# Refining a nanobody against a nicotinamidase-related amidase

The nanobody covers a patch of loops, strands and helix on a nicotinamidase-related amidase from Burkholderiaceae, a surface that mixes aromatic side chains, polar groups and exposed backbone. All structures and binding changes here come from computation, not from the lab.

Target: MTIALLVIDFQKGLVATDPLPGDAASVSANVRELTQRARAARVPVIFVQHEDDTLVPGSEAWQIADAAQAQDRDYFVSKRTPDSYLNTALGATLTQLAIQHVVICGYASEFCVDTTTRRAAANGFTVTLVADAHTTHDPRQAARHGGHDPRASQSDAVEHAQLRPAHHRRANSGYHVLRSVTRHAYCPSRRASSAA

Starting nanobody: QVQLQESGGGLVQAGGSLRLSCAASGTILSTDTMGWYRQAPGKEREFVAAISWSGSTGYADSVKGRFTISRDNAKNTVYLQMNSLKPEDTAVYYCAVLRQDVENPRQYYYWGQGTQVTVSS

Predicted starting complex, target first:
């Protein structure tokens, strides 16, 4: 299954300027790890950049935060709404790259990240939301979206994962460089895919 | 292809004013952002000001309230009005176009040759 890493609104004015969002250092380190692993595995990295009157394209605030280590060869998609698909190049980009599975991280947990996660699932993509690689400025919203919101049904067709599992776990698929434990570190049903 | 030509640089006393102009030739897209960057000797190129296709502006903190960016879409020209100049504003000023084509999801910067601004004390 062809994967892309989708990094939402990880921009200097949002995540690298005071006041910092919740867990800014650890989330930034995890976003960096995801982008590094994606590139090493030749997984496309797609940055989504929000534009508004405070995030003017080309301005310092609008730039991708340094922790993500954006490269000129990565993909860059602009948006003006919380929905990364609406009136953007994202849908066409994913189609051109033959992507079936999007791995999502970035900012903000309850807003642009949540909206795009739900939209990607509704568009028929397999979606992995990396729970320890998104944040927001409201710690209660970040914690809720980092774990299960009781009102966010398990039927949403979205897989929640962690980049840094609590236990010794090995990824068993072509996504192993980007994967974390799919079911709380101790899922017994994980299968090895090394049978060639 | 975009080509950029800056003008209006020069020597000015501290507290003075200059107006930089940058004329763009070639195809300019309605999604292109125009801006100014500067590079002082021994330093990295840094952002100064940008203006979007819709007229939204952004400024570096060091120039807010002193510099004003504007654009004339009919002439494909961007201006930087620099008031209350300080010796710290001494640098080569570069015009830039940032292209974020919806059909080509890559970022491209087109750069001018630069114009020298020197602010004497």
């Amino acid at each position: 299954m062809t994967i892309a890493l989708l990094v939402i609104d990880f921009q200097k004015g949002l995540v690298a300027t005071d006041p910092l969002p919740g867990d800014a250092a650890s989330v930034s380190a995890n976003v960096r790890e995801l982008t590094q692993r994606a590139r090493a595995a030749r997984v496309p990295v797609i940055f989504v950049q929000h534009e508004d009157d405070t995030l003017v394209p080309g301005s310092e605030a609008w730039q991708i935060a340094d922790a993500a280590q954006a490269q000129d060869r990565d993909y860059f998609v602009s948006k003006r709404t919380p929905d990364s698909y609406l009136n953007t190049a994202l849908g066409a980009t994913l189609t051109q790259l033959a992507i079936q599975h999007v791995v999502i991280c970035g900012y903000a947990s309850e807003f642009c990240v949540d909206t795009t996660t739900r939209r990607a699932a509704a568009n028929g993509f397999t979606v992995t939301l990396v729970a320890d690689a998104h944040t927001t400025h409201d710690p209660r919203q970040a914690a809720r979206h980092g774990g299960h919101d009781p009102r966010a049904s398990q039927s949403d067709a979205v897989e929640h994962a962690q980049l840094r599992p609590a236990h010794h776990r090995r990824a068993n698929s072509g996504y192993h460089v980007l994967r974390s434990v799919t079911r709380h570190a101790y899922c017994p049903s994980r299968r090895a895919s090394s049978a060639a | 292809q975009v080509q950029l030509q800056e003008s209006g640089g020069g020597l000015v006393q501290a507290g003075g004013s200059l107006r930089l102009s940058c004329a763009a030739s070639g195809t300019i897209l309605s999604t292109d952002t125009m801006g100014w960057y500067r590079q002082a000797p021994g330093k990295e190129r840094e952002f100064v000001a940008a203006i979007s296709w819709s007229g939204s502006t952004g400024y570096a903190d060091s120039v807010k309230g002193r510099f004003t960016i504007s654009r004339d879409n009919a002439k494909n020209t961007v201006y930087l009005q620099m008031n209350s100049l300080k010796p710290e504003d001494t640098a080569v000023y570069y015009c830039a176009v940032l292209r974020q084509d919806v059909e080509n999801p890559r970022q491209y910067y087109y750069w001018g040759q630069g114009t020298q601004v020197t602010v004497s004390s």

Numbering runs sequentially along each chain, not by an antibody scheme. Each step alters the reference, the best design so far.

## Step 1: A50G, T57N and V102T

In silico, A50G, T57N and V102T together should lower affinity sharply. In CDR2, Ala50 grazes target residues 56–59 and Thr57 brushes target Asp53 and Val56, while Val102 in CDR3 skims target Ala89. The variant has no reliable pose, and these faint contacts do not explain why.

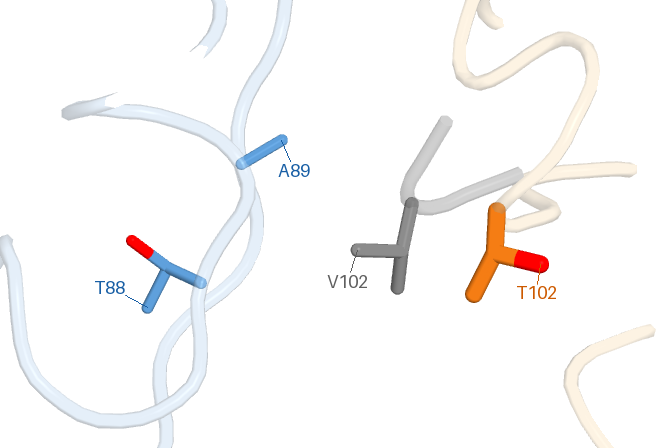
V102T overlaid on the reference pose near target Thr88 and Ala89, with the old side chain gray, the new orange and target residues blue. In every panel, a dashed line is a polar contact in that particular model; the discussion ignores those that don't recur across predictions.

## Step 2: S52D

With S52D included, the binder is predicted to fall far short of the reference. Ser52 in CDR2 lightly touches target Val56. The variant cannot be placed with confidence, perhaps because a carboxylate is costly to shield from water beside a nonpolar residue.

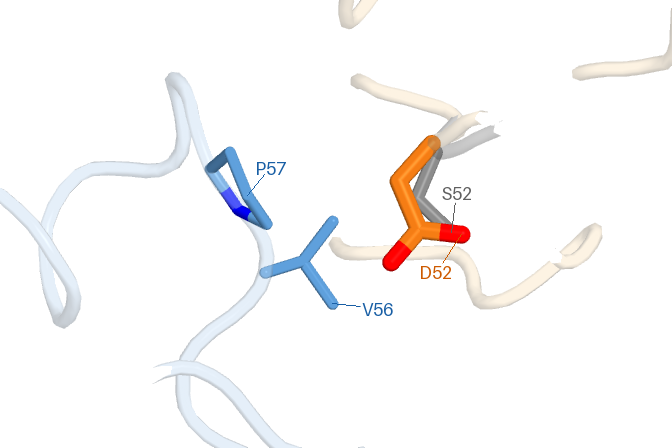
S52D overlaid on the reference pose, with target Val56 and Pro57.

## Step 3: S52N, G58R and P105G

When S52N, G58R and P105G are applied, modelled binding weakens greatly. Ser52 and Gly58 in CDR2 border target Val56. Pro105 in CDR3 rests against target Tyr75 and Thr93 and forms a backbone hydrogen bond with target Phe76. No dependable pose emerges; crowding in CDR2 or a looser CDR3 could be responsible.

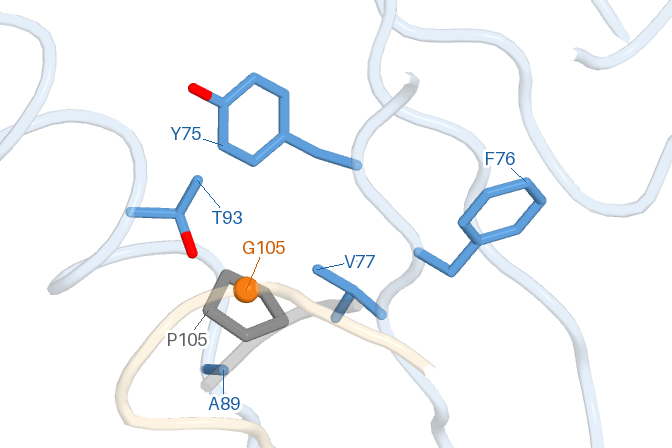
P105G overlaid on the reference pose, near target Tyr75, Phe76 and Thr93.

## Step 4: L98F

Against the target, the L98F form is predicted to perform worse than the reference. Leu98 in CDR3 nestles against target Pro57 and Trp62. Phenylalanine is also hydrophobic, but its rigid ring may not fit this space, and the pose becomes uncertain.

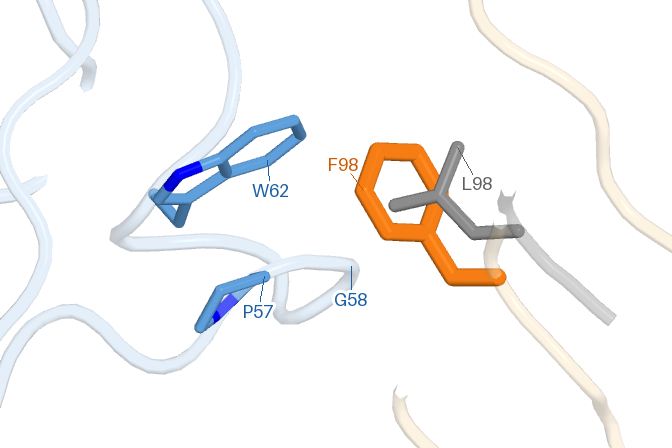
L98F with target Pro57, Gly58 and Trp62.

## Step 5: T33S

In silico, T33S should raise affinity. Thr33 in CDR1 leans on target Pro57. Serine keeps that contact and adds a hydrogen bond to the proline's backbone, possibly because losing the methyl group frees the hydroxyl to turn. T33S enters the reference.

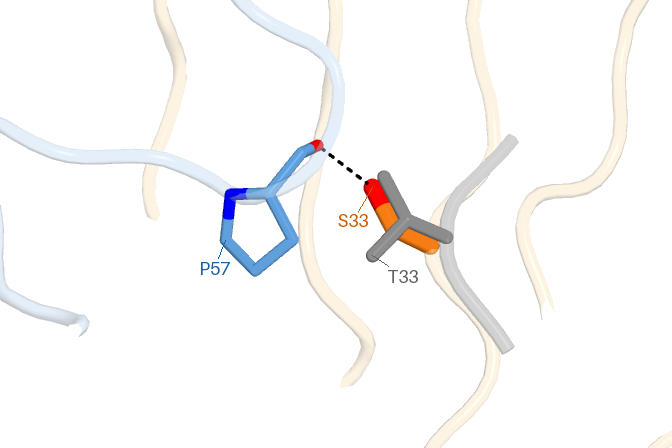
T33S beside target Pro57.

## Step 6: I51V, Q107E and Y109D

As long as I51V, Q107E and Y109D are included, the binder is expected to underperform the reference badly. Ile51 in CDR2 hardly reaches target Val56. In CDR3, Gln107 hydrogen-bonds to target Gln49 and lies against Trp62 and Phe76, while Tyr109 hydrogen-bonds to target Gln63. The variant finds no convincing pose. Two new negative charges may suit this largely neutral patch poorly, though no replacement is tested alone.

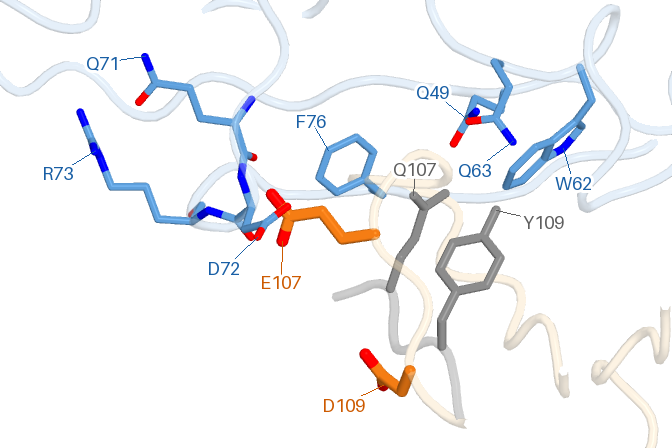
Q107E and Y109D overlaid on the reference pose, near target Gln49, Trp62, Gln63 and Phe76.

## Step 7: P105A

When P105A is applied, predicted binding strengthens. Like proline, alanine touches target Tyr75 and Thr93 and keeps the backbone bond to Phe76, so the contacts do not explain the gain. Removing the ring may let CDR3 settle more comfortably. P105A is carried forward.

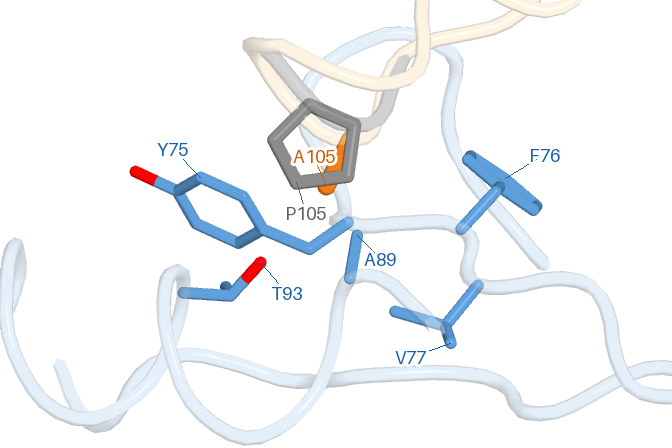
P105A near target Tyr75, Phe76 and Thr93.

## Step 8: S54E, S56L and R106K

The form with S54E, S56L and R106K is predicted to bind better than the reference. In CDR2, Ser54 has no stable partner, whereas Glu54 forms a salt bridge with target Arg80. Leu56 trades serine's hydrogen bond to target Asp53 for packing against Asp53 and Val56.

In CDR3, Lys106 keeps arginine's hydrogen bonds to the backbone of target Arg73 and Asp74 and its contact with Tyr75, but no longer lies against Arg73. Framework Phe47 loses contact with target Gly58. The new charge pair and nonpolar contact plausibly help, but their shares cannot be separated. All three replacements join the reference.

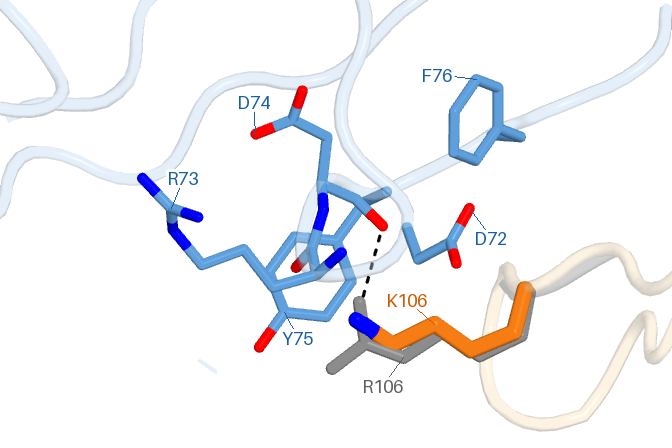
R106K with target Arg73, Asp74 and Tyr75.

## Step 9: A105F

In silico, A105F should lower affinity. In this reference, Ala105 touches target Tyr75 and bonds to the Phe76 backbone. Phenylalanine keeps both and reaches target Ala89, Ala92, Thr93 and Gln96, but framework Tyr37 loses a hydrogen bond to target Gln63. The ring may shift the whole binder, so more local contact need not mean a better fit.

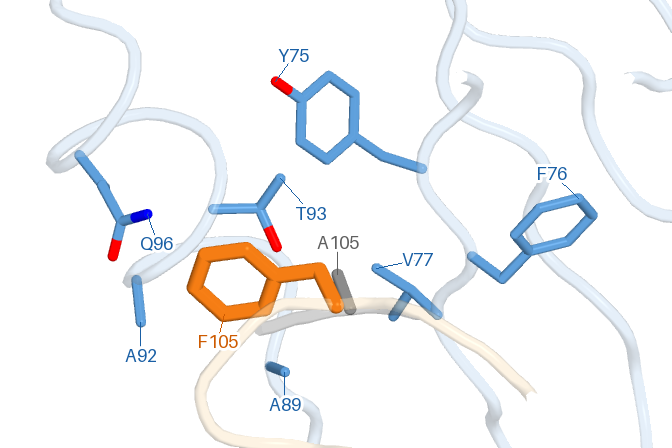
A105F with target Tyr75, Phe76, Ala89, Ala92, Thr93 and Gln96.

## Step 10: S33D

With S33D included, the binder is expected to trail the reference by a wide margin, and its pose is unresolved. Ser33 hydrogen-bonds to the backbone of target Pro57, which offers only a carbonyl oxygen. Charged aspartate cannot donate to that oxygen and probably repels it.

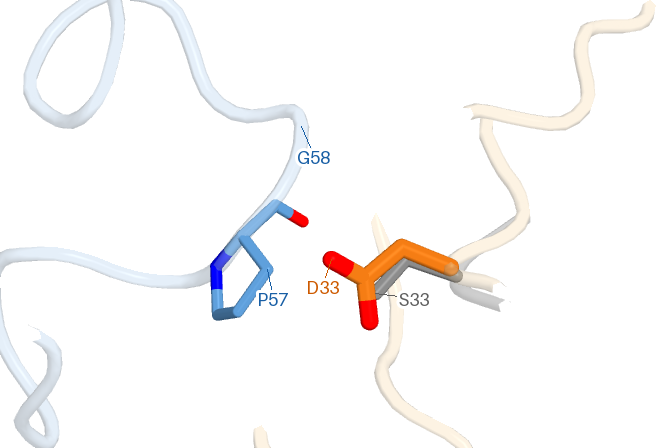
S33D overlaid on the reference pose, with target Pro57 and Gly58.

## Step 11: Q107L

When Q107L is applied, predicted binding stays about the same. Leucine gives up the hydrogen bond to target Gln49, keeps contact with Phe76 and adds Trp62, while binder Leu56 slips off target Val56. Nonpolar packing seems to offset the losses. The reference keeps Gln107.

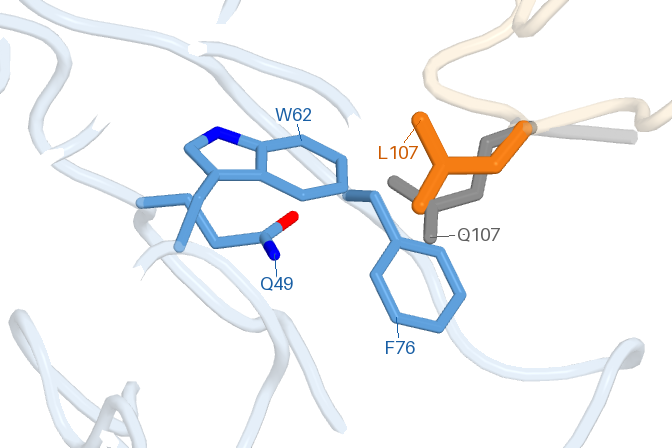
Q107L with target Gln49, Trp62 and Phe76.

## Step 12: A105P

Against the target, the A105P form is predicted to do worse than the reference. Proline retains the backbone bond to target Phe76 but touches Thr93 instead of Tyr75, and binder Phe47 regains target Gly58. This reversal agrees with step 7, again suggesting that alanine fits more easily.

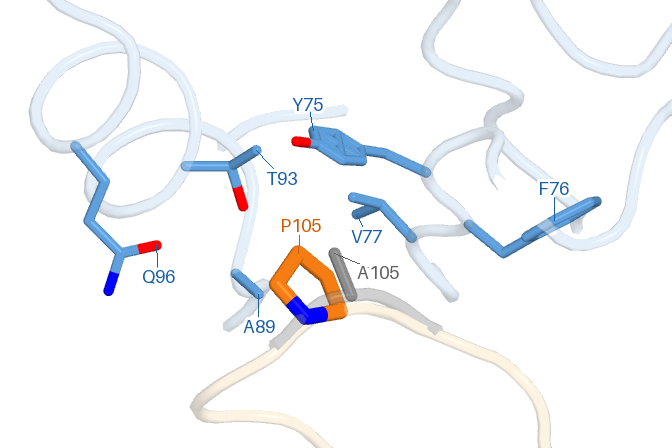
A105P near target Tyr75, Phe76 and Thr93.

## Step 13: S33I

In silico, S33I should reduce affinity severely, and no trustworthy pose results. Isoleucine lacks the hydroxyl that bonds to target Pro57 and adds branched bulk. Together with threonine and aspartate, it suggests that this site prefers a very small hydrogen-bond donor.

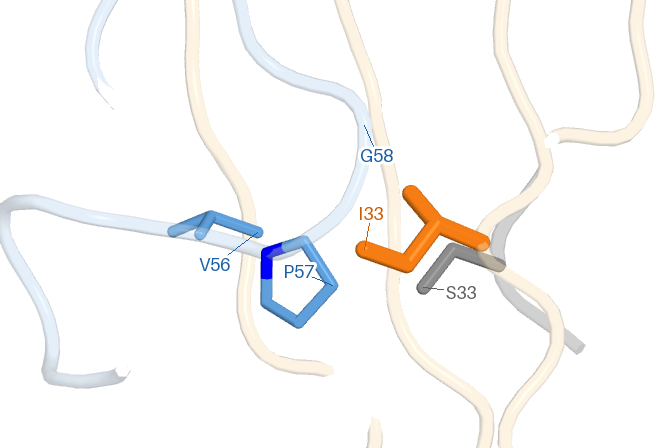
S33I overlaid on the reference pose, with target Val56, Pro57 and Gly58.

## Step 14: E54Y, Q100E and Y109S

As long as E54Y, Q100E and Y109S are included, the binder is predicted to lag far behind the reference. Glu54 pairs with target Arg80, Gln100 in CDR3 hydrogen-bonds to target Glu51 and Ser78, and Tyr109 to target Gln63. The variant's placement is unreliable. Losing the salt bridge, setting an acid beside Glu51 or shortening residue 109 could each contribute.

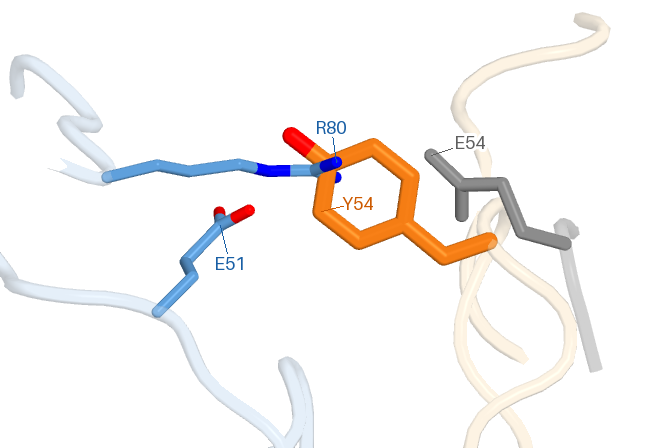
E54Y overlaid on the reference pose, with target Glu51 and Arg80.

## Step 15: T57I, V102S and Q107S

When T57I, V102S and Q107S are applied, modelled binding weakens. Binder residues 57 and 102 remain marginal contacts. Ser107 loses the bond to target Gln49 and only grazes Phe76, apparently too short to compensate as leucine does.

Elsewhere, binder Ser33 and Tyr37 lose their bonds to target Pro57 and Gln63, and Ala50 leaves target Gly58. Binder Phe47 and Leu56 gain contact with target Gly58 and Asp52, respectively. No single replacement can be blamed, and the reference stands.

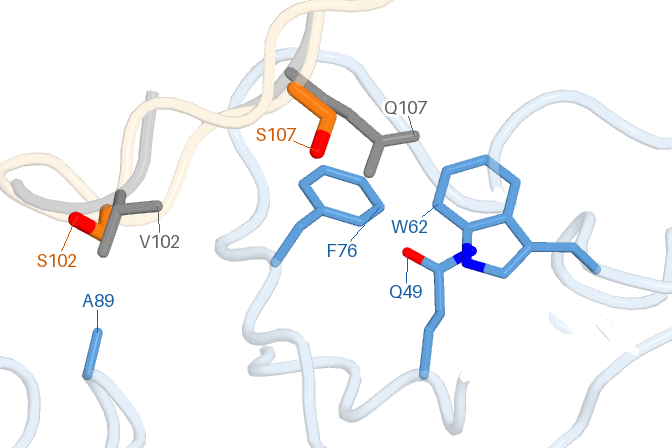
Q107S and V102S with target Gln49, Trp62, Phe76 and Ala89.

## What this target wants from a binder

The best design comes from step 8 and carries T33S, S54E, S56L, P105A and R106K. It is predicted to bind far better than the start, with a confidently modelled interface.

Final nanobody: QVQLQESGGGLVQAGGSLRLSCAASGTILSTDSMGWYRQAPGKEREFVAAISWEGLTGYADSVKGRFTISRDNAKNTVYLQMNSLKPEDTAVYYCAVLRQDVENAKQYYYWGQGTQVTVSS

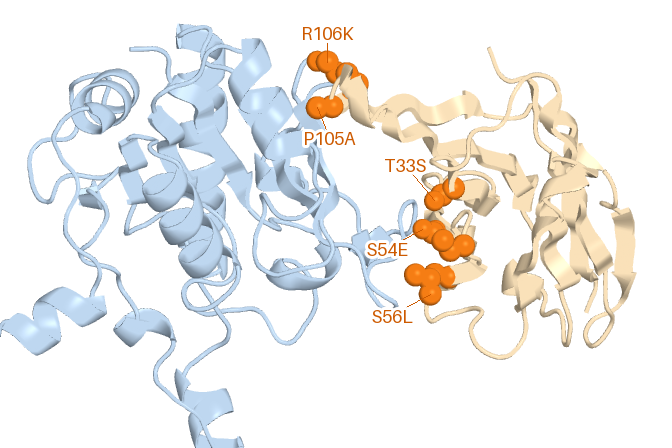
The final complex, with the target pale blue, the binder pale orange and the changed side chains as orange spheres.

Along the target's loop around Pro57, the predictions favor a small hydroxyl at binder position 33 and leucine at 98, which also meets target Trp62. Binder Tyr37, Phe47 and Ala50 cover target residues 58–60. Glu54 facing target Arg80 and Leu56 against target Val56 are favored as a set with Lys106.

In CDR3, they favor alanine at 105, bonded to the target's Phe76 backbone, and a long donor at 106 for the backbone of target Arg73 and Asp74. Position 107 accepts glutamine or leucine against target Phe76. Neutral, polar Gln100 and Tyr109 supply hydrogen bonds to target Glu51, Ser78 and Gln63, though neither is varied alone.

The predictions argue against aspartate at binder positions 33 and 52, isoleucine at 33, phenylalanine at 98 or 105, and proline at 105. Acids at 100, 107 and 109 are suspect, but appear only in combinations.